The target was acetoacetate decarboxylase from an Anaerolineales bacterium.

Target sequence: MTITTTIAAMKTALQSINPTPQSAPAAVYAFPADIDSIAYNNDMVFEVMPEPVIVVSEYIAGEQVASRVGAVDVLTWEMEVLIFLAPGFYKDAHAAAAVEALMPGWLSGYNAVLRANKRLGGEIIAFGNVDGTGQLFRVPRKGHMSWNGKEYWGIPILQPVSTVIT

Starting minibinder sequence: SKKKRYLKILERLLKKLDKAVKKFFKYLVKAYGSGSFSDEEKENIKAYIGYISLLMFNIIFVLEKIEEAQ

Modelled complex:
Amino acid sequence: MTITTTIAAMKTALQSINPTPQSAPAAVYAFPADIDSIAYNNDMVFEVMPEPVIVVSEYIAGEQVASRVGAVDVLTWEMEVLIFLAPGFYKDAHAAAAVEALMPGWLSGYNAVLRANKRLGGEIIAFGNVDGTGQLFRVPRKGHMSWNGKEYWGIPILQPVSTVIT
Amino acid sequence: SKKKRYLKILERLLKKLDKAVKKFFKYLVKAYGSGSFSDEEKENIKAYIGYISLLMFNIIFVLEKIEEAQ
């Protein structure tokens, strides 16, 4: 298991997200593995945004913690899951309110993906803490995101995971 | 051709808007039966309105881009 293969497995799992009343996202990307596809779409903001887009990456500012659980070495780290819902250059209060209104459905859909993929095809030991305590994931700031020098409305998710070090 | 791509995006957005409005009205008819809305129903109504609003925002944006692409 590697960080790269774990992110790829999360990309695959998130393709099944069902965030009622919206439809599934137009695309789910793994960063940096899908950099060419992401770069192509960044020049056409509306093509990225006409339907929701998700980008999964390693959260670089997050802590990586190596530990030993029984006979197994474990790496605890965080994925960053960015759900892009609308371009942010239009600073209309209605766009902000619309994203806030859609957040419960997106988070419910996201949670259902986690419950259906608890081991992420064997890439992880667990989402959240290894012992199952505390939050499964967190939303560090609501509504406003930046990506590649542009602003978007959406939902940033920080997802702790534990993987076996190999 | 940027204009052609935006016209295809516009067509897709209009179909999604039609579908979203129809689903919203069906939901409202079903939920109104009790004479008031539960908290869950209010959250669902907000979500439908949010989605429809984003679709309308995106349609306006695409129309502006089509005008610019002359």
């Amino acid at each position: 298991m590697t960080i790269t293969t774990t992110i790829a497995a999360m990309k695959t799992a998130l393709q099944s997200i069902n965030p009622t009343p919206q439809s599934a996202p137009a695309a789910v990307y793994a960063f940096p593995a899908d950099i060419d596809s992401i770069a192509y779409n960044n020049d056409m903001v509306f093509e990225v945004m006409p339907e929701p887009v998700i980008v999964v990456s390693e959260y670089i500012a997050g802590e990586q913690v190596a530990s030993r659980v029984g006979a197994v070495d474990v790496l605890t780290w965080e994925m960053e899951v960015l759900i892009f819902l609308a371009p942010g250059f239009y600073k209309d209060a209605h766009a902000a309110a619309a994203v806030e209104a859609l957040m419960p459905g997106w988070l419910s859909g996201y949670n259902a993906v986690l419950r259906a993929n608890k081991r992420l095809g064997g890439e992880i030991i667990a989402f959240g803490n290894v012992d199952g305590t505390g939050q499964l994931f967190r939303v560090p700031r609501k509504g406003h995101m930046s990506w590649n020098g542009k602003e978007y409305w959406g939902i940033p998710i920080l997802q702790p995971v534990s993987t076996v070090i190999t | 051709s940027k204009k052609k791509r935006y016209l295809k995006i516009l067509e897709r957005l209009l179909k999604k808007l039609d579908k979203a409005v129809k689903k919203f009205f069906k939901y409202l008819v079903k939920a109104y039966g009790s004479g008031s809305f539960s908290d869950e129903e209010k959250e669902n109504i907000k979500a439908y309105i949010g989605y429809i609003s984003l679709l309308m925002f995106n349609i306006i944006f695409v129309l502006e881009k089509i005008e610019e692409a002359q």

All structures and changes in binding described here were predicted, and none was measured.

## Step 1: F61->Q

F61, on the binder's second helix, lay against the target's F46 and F89. Introducing F61->Q into the binder increased its predicted affinity, and this design became the template, the base for further swaps. Q61 kept F89, left F46 and reached the target's Y90, while binder K65 gained contact with target V48. A flexible, polar side chain may have fitted beside this aromatic loop more easily than a rigid ring.

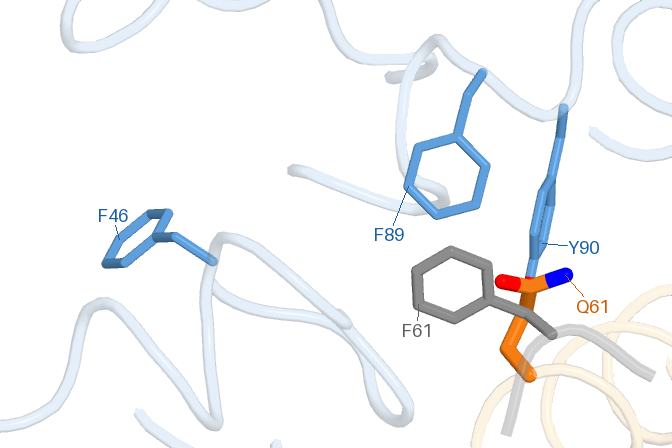
F61->Q beside target F46, F89 and Y90, with the old side chain in gray, the new one in orange and target residues in blue. Each close-up shows one of several predicted models, with close polar atoms joined by dashes; the discussion ignores those that don't recur across predictions.

## Step 2: G50->L

The binder's G50, in helix 2, only grazed A98 and L102 on a target helix. With G50->L, modelled binding diminished, and the template was kept. Leucine met the target's A97, A98 and A101, and binder R5 reached target Y40, but binder F57 and Q61 lost target H94 and Y90, respectively. The added bulk probably nudged the helices out of their earlier fit.

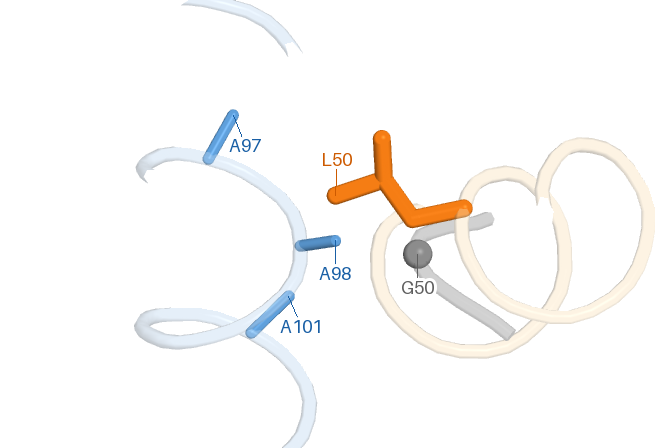
G50->L with target A97, A98 and A101.

## Step 3: K16->I

K16, in the binder's first helix, formed a hydrogen bond with target S23 and a salt bridge with target E51. The verdict on K16->I was reduced predicted binding, so the swap was dropped. Isoleucine still touched E51 but made neither polar interaction. Replacing the glutamate's charged partner with a hydrocarbon was the likely cost.

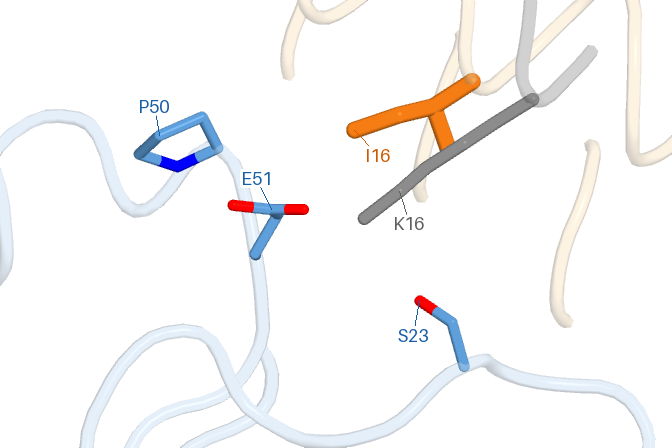
K16->I with target S23, P50 and E51.

## Step 4: L13->Q

The binder's L13, in helix 1, rested on P50 in a target loop. The expected effect of L13->Q on affinity was about nil, and the template retained leucine. Glutamine stayed against P50 and hydrogen-bonded to its backbone, while binder N58 moved its own bond from that backbone to the backbone of target V48. The new bond may therefore have been a trade with little net gain.

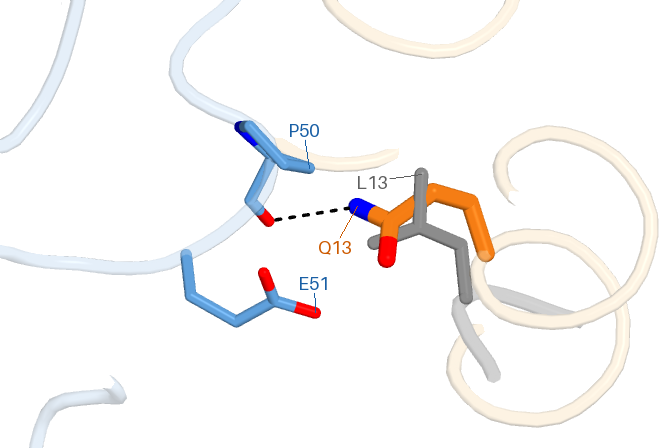
L13->Q with target P50 and E51.

## Step 5: L54->I

L54, midway along the binder's second helix, touched the target's A98 and L102. Introducing L54->I lowered the computed affinity, and leucine stayed. Isoleucine reached only A98; binder N58 also stopped leaning on target P50, and binder Q61 on target Y90. The two isomers are similarly hydrophobic, so shape was the probable cause, since isoleucine branches closer to the backbone.

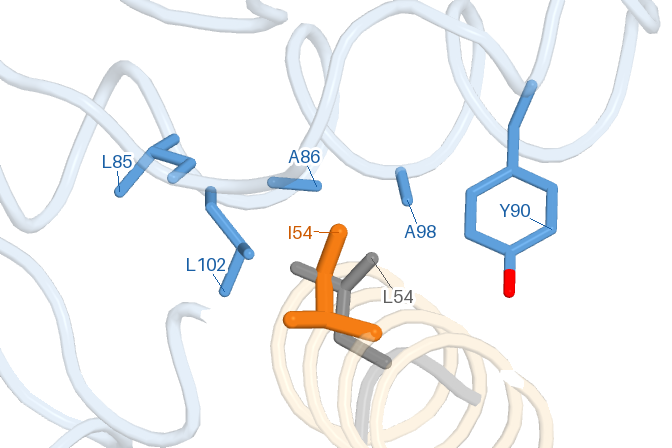
L54->I among target L85, A86, Y90, A98 and L102.

## Step 6: Y51->N

The binder's Y51, in helix 2, lay across P21 and Q22 in a loop near the target's N-terminus. In the Y51->N mutant, predicted binding was enhanced, making it the new template. Asparagine gave up P21 but stayed against Q22 and formed a hydrogen bond with it. Pairing a short amide with the target's glutamine apparently counted for more than covering the loop with a ring.

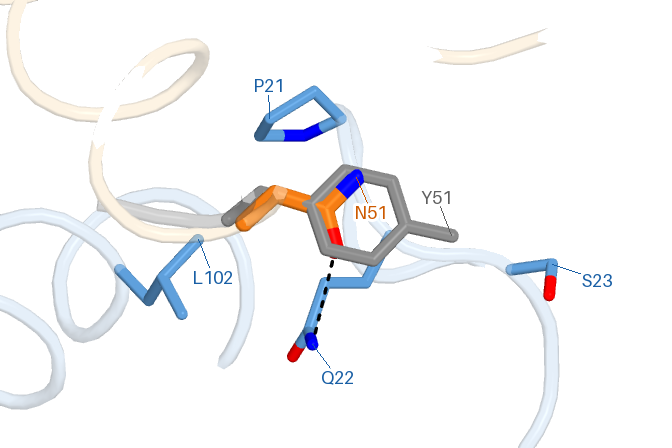
Y51->N with target P21, Q22, S23 and L102.

## Step 7: I9->N

I9, on the binder's first helix, made a nonpolar contact with target P50. The prediction for I9->N was reduced binding, and the swap was discarded. Asparagine touched the target's V48 and P50, and binder V62 also met V48. However, binder N58 lost its hold on P50, backbone hydrogen bond included, and binder Q61 lost target Y90. An amide was probably a poor match for valine and proline side chains, which cannot hydrogen-bond.

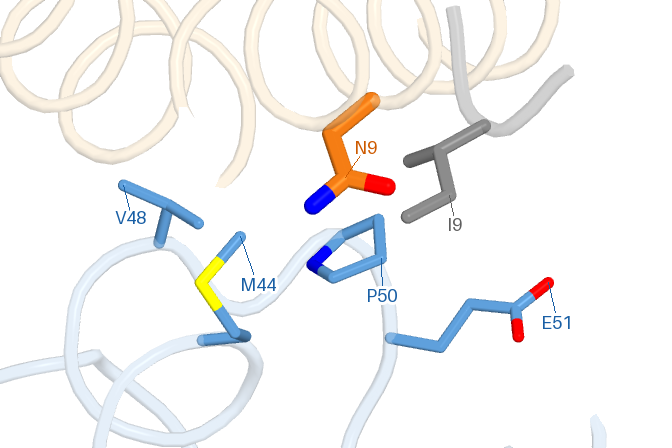
I9->N with target M44, V48, P50 and E51.

## Step 8: N58->F

The binder's N58, in helix 2, linked two target loops, resting on P50 and hydrogen-bonding to both its backbone and Y90. The modelled effect of N58->F on affinity was detrimental, so the template stood. Phenylalanine contacted the target's M49, P50, A86 and P87, but its ring could not replace the hydrogen bonds. Binder K65 gained a salt bridge to target E47, while binder Q61 lost target Y90. Broader nonpolar contact seemingly did not repay the loss of the polar link.

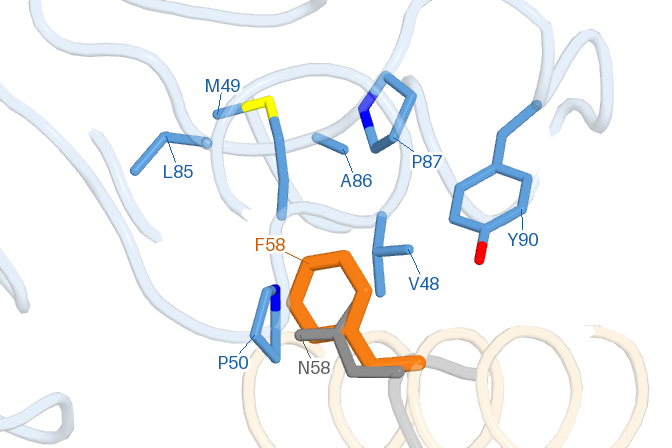
N58->F among target V48, M49, P50, L85, A86, P87 and Y90.

## Step 9: K16->L

In the current template, binder K16 still formed its salt bridge with target E51. Introducing K16->L decreased the predicted affinity, and lysine was retained. Leucine touched E51 without pairing with its charge. Binder N58 came away from target P50, and binder K65 exchanged its contact with target V48 for a salt bridge to target E47. Leucine suits helices better than isoleucine does, so the similar result in step 3 pointed to the missing charge as the shared cause.

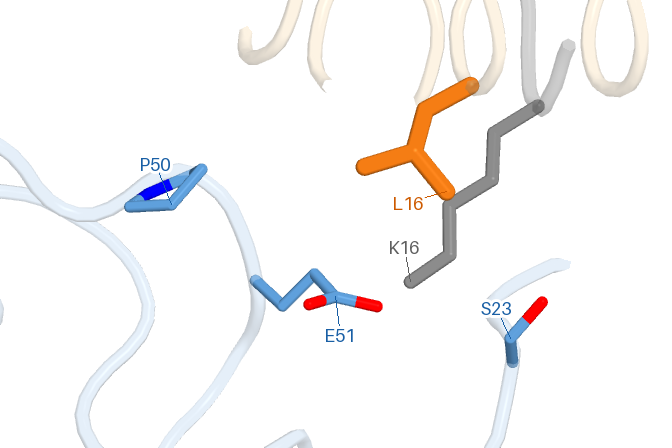
K16->L with target S23, P50 and E51.

## Step 10: L13->Y

The binder's L13 now sat against both P50 and E51 of the target. With L13->Y, computed binding diminished sharply, and the swap was set aside. Tyrosine lay against target V48 and M49 instead, hydrogen-bonding to the M49 backbone. Binder V62 gained target V48, but binder I9 lost target P50, and binder N58 lost its hydrogen bonds to the P50 backbone and to target Y90. Since glutamine had been tolerated here, the ring's bulk was a likelier problem than its polar tip.

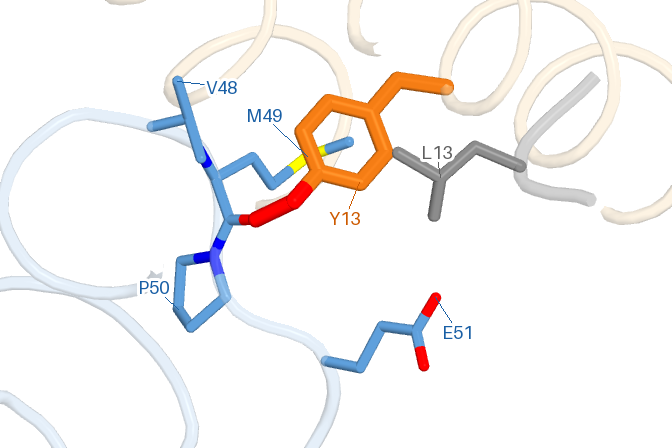
L13->Y with target V48, M49, P50 and E51.

## Step 11: S53->I

S53, in the binder's second helix, hydrogen-bonded to target H94. The verdict on S53->I was improved predicted binding, and the swap entered the template. Isoleucine gave up the bond and settled against H94 and A98 on the target helix. Binder L54 gained target V99, binder F57 moved from target H94 to D92, and binder K2 reached target M44, although Q61 lost target Y90. Covering this helical surface with a nonpolar group was probably worth more than the serine's hydrogen bond.

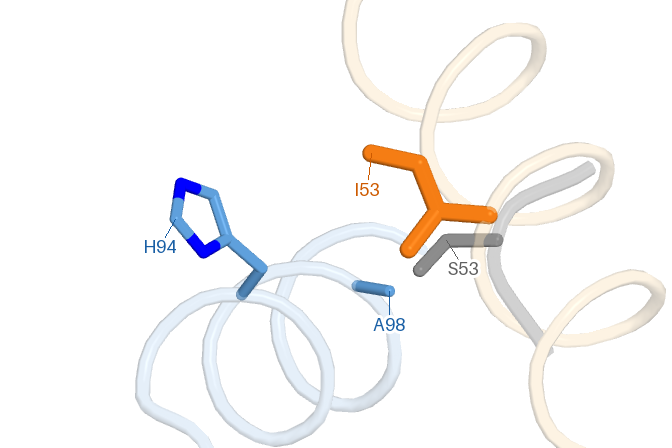
S53->I with target H94 and A98.

## Step 12: L54->I

With I53 beside it, binder L54 now touched the target's Y90 and V99. In this setting, the expected effect of L54->I on affinity was strongly detrimental, and leucine again stayed. Isoleucine contacted only target A98, and binder N58 lost its hydrogen bond to the target's P50 backbone. As in step 5, leucine's shape seemed to matter, and the larger penalty suggested that the new fit depended on it more.

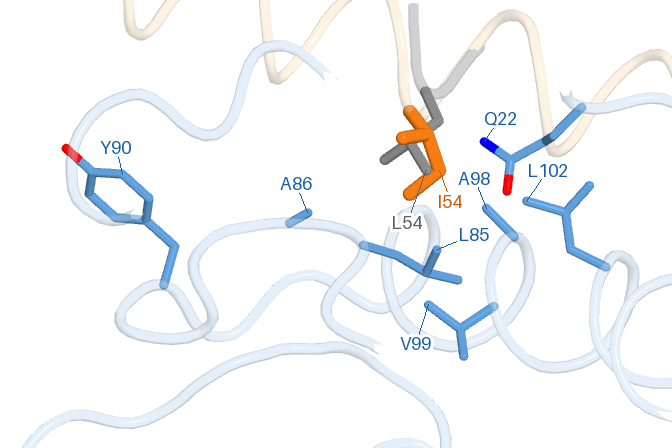
L54->I among target Q22, L85, A86, Y90, A98, V99 and L102.

## Step 13: S36->K

S36, in the loop joining the binder's helices, had no lasting contact with the target. Introducing S36->K left predicted affinity essentially unchanged, and the swap was not adopted. Lysine found no steady partner either, presumably because the added charge was too far from the target.

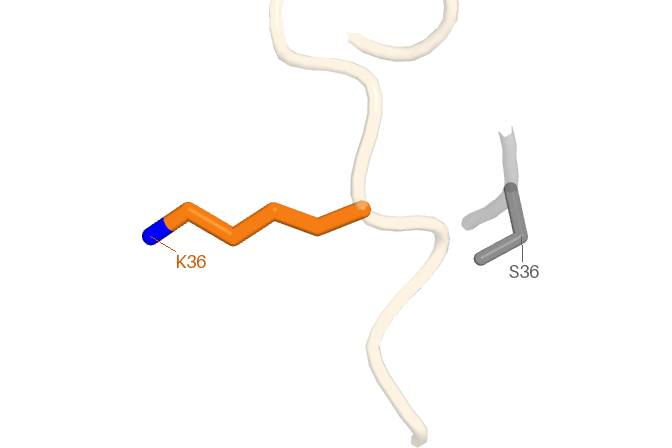
S36->K, with the old binder laid onto the new pose and no target residue near enough to draw.

## Step 14: K2->Q

K2, at the start of the binder's first helix, formed a salt bridge with target D43 and touched target M44. In the K2->Q mutant, modelled binding was roughly preserved, and the template kept lysine. Glutamine hydrogen-bonded to D43 and lost M44. At this edge of the interface, a neutral hydrogen bond apparently served about as well as a charge pair.

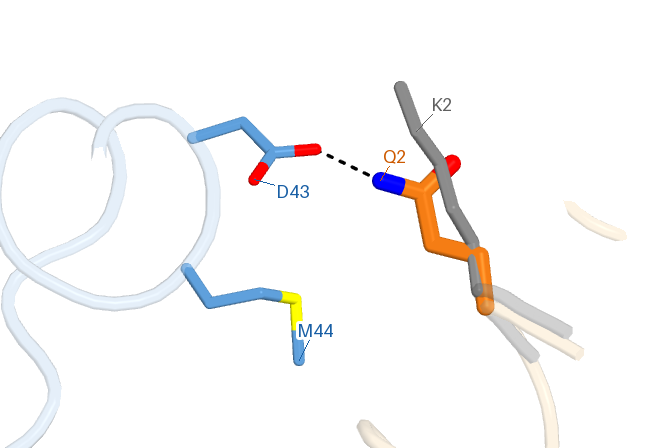
K2->Q with target D43 and M44.

## Step 15: F37->V

F37, also in the binder's connecting loop, did not consistently touch the target. The prediction for F37->V was little change in binding, so the template remained as it was. Valine likewise stayed out of the interface, which suggested that the ring did little to position the contacting residues.

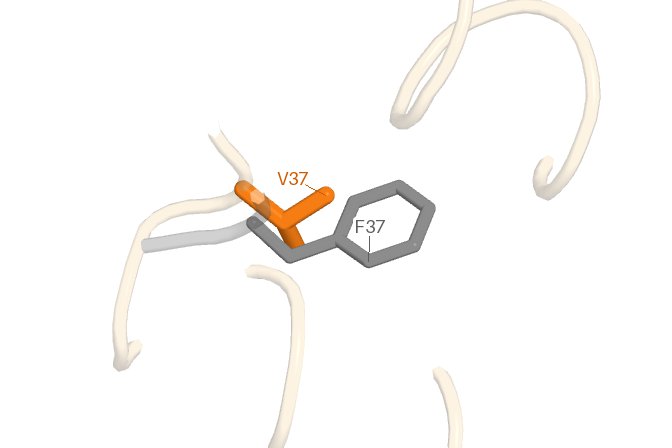
F37->V, with no target residue near enough to draw.

## Step 16: V62->A

The binder's V62, late in helix 2, only brushed the target's V48 and P50. The computed effect of V62->A on affinity was severely detrimental, and the swap was dropped. Alanine still grazed V48. Binder N58 left P50 and bonded to the backbone of target M49 instead, binder K65 lost V48, and binder R12 and K16 leaned on target P50 and E51, respectively. Valine's faint contacts did not explain so large a loss; it may have acted as a spacer that kept its neighbours aligned with the target loop.

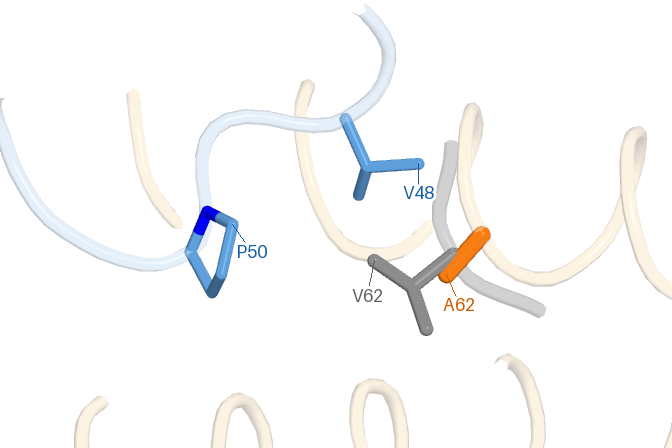
V62->A with target V48 and P50.

## The resulting design

The best design was the template from step 11, carrying F61->Q, Y51->N and S53->I. It was predicted to bind far better than the starting design, with a confidently modelled interface.

Final sequence: SKKKRYLKILERLLKKLDKAVKKFFKYLVKAYGSGSFSDEEKENIKAYIGNIILLMFNIIQVLEKIEEAQ

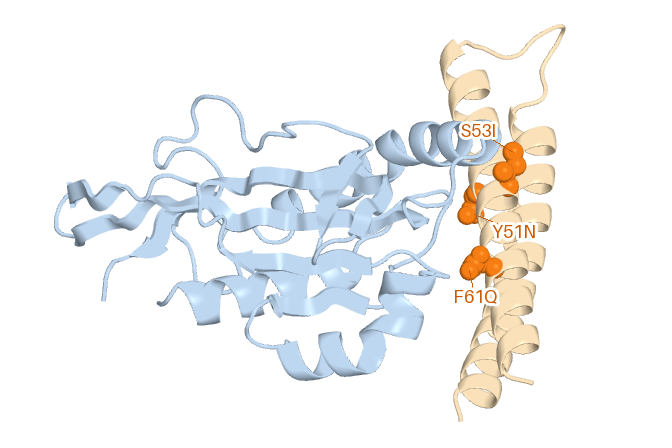
The whole final complex, with the target in pale blue, the binder in pale orange and the side chains that differ from the start as orange spheres.

## What the predictions favored

Around the target's P50 loop, the predictions favored a nonpolar residue at binder position 9, a medium-sized leucine or glutamine at 13, valine over alanine at 62, and a positive charge at 16 facing target E51. Binder N58 appeared central, joining the target's P50 backbone to Y90. Its bond to P50 was lost in all the most damaging swaps, although that loss was tolerated with L13->Q.

Along the target's Y90 loop and the following helix, the models preferred isoleucine over serine at binder position 53 and leucine over isoleucine at 54. Binder F57, never swapped, covered target Y90, D92 and A95. Amides did better than aromatic rings at binder position 51, facing target Q22, and at 61, facing target F89. Binder positions 2, 36 and 37 tolerated the swaps tried.

The predictions argued against bulk at binder position 50, rings at 13 or 58, an amide at 9, and hydrophobic replacements for K16. Extra contact at the swapped position was a poor guide whenever it displaced the surrounding interactions.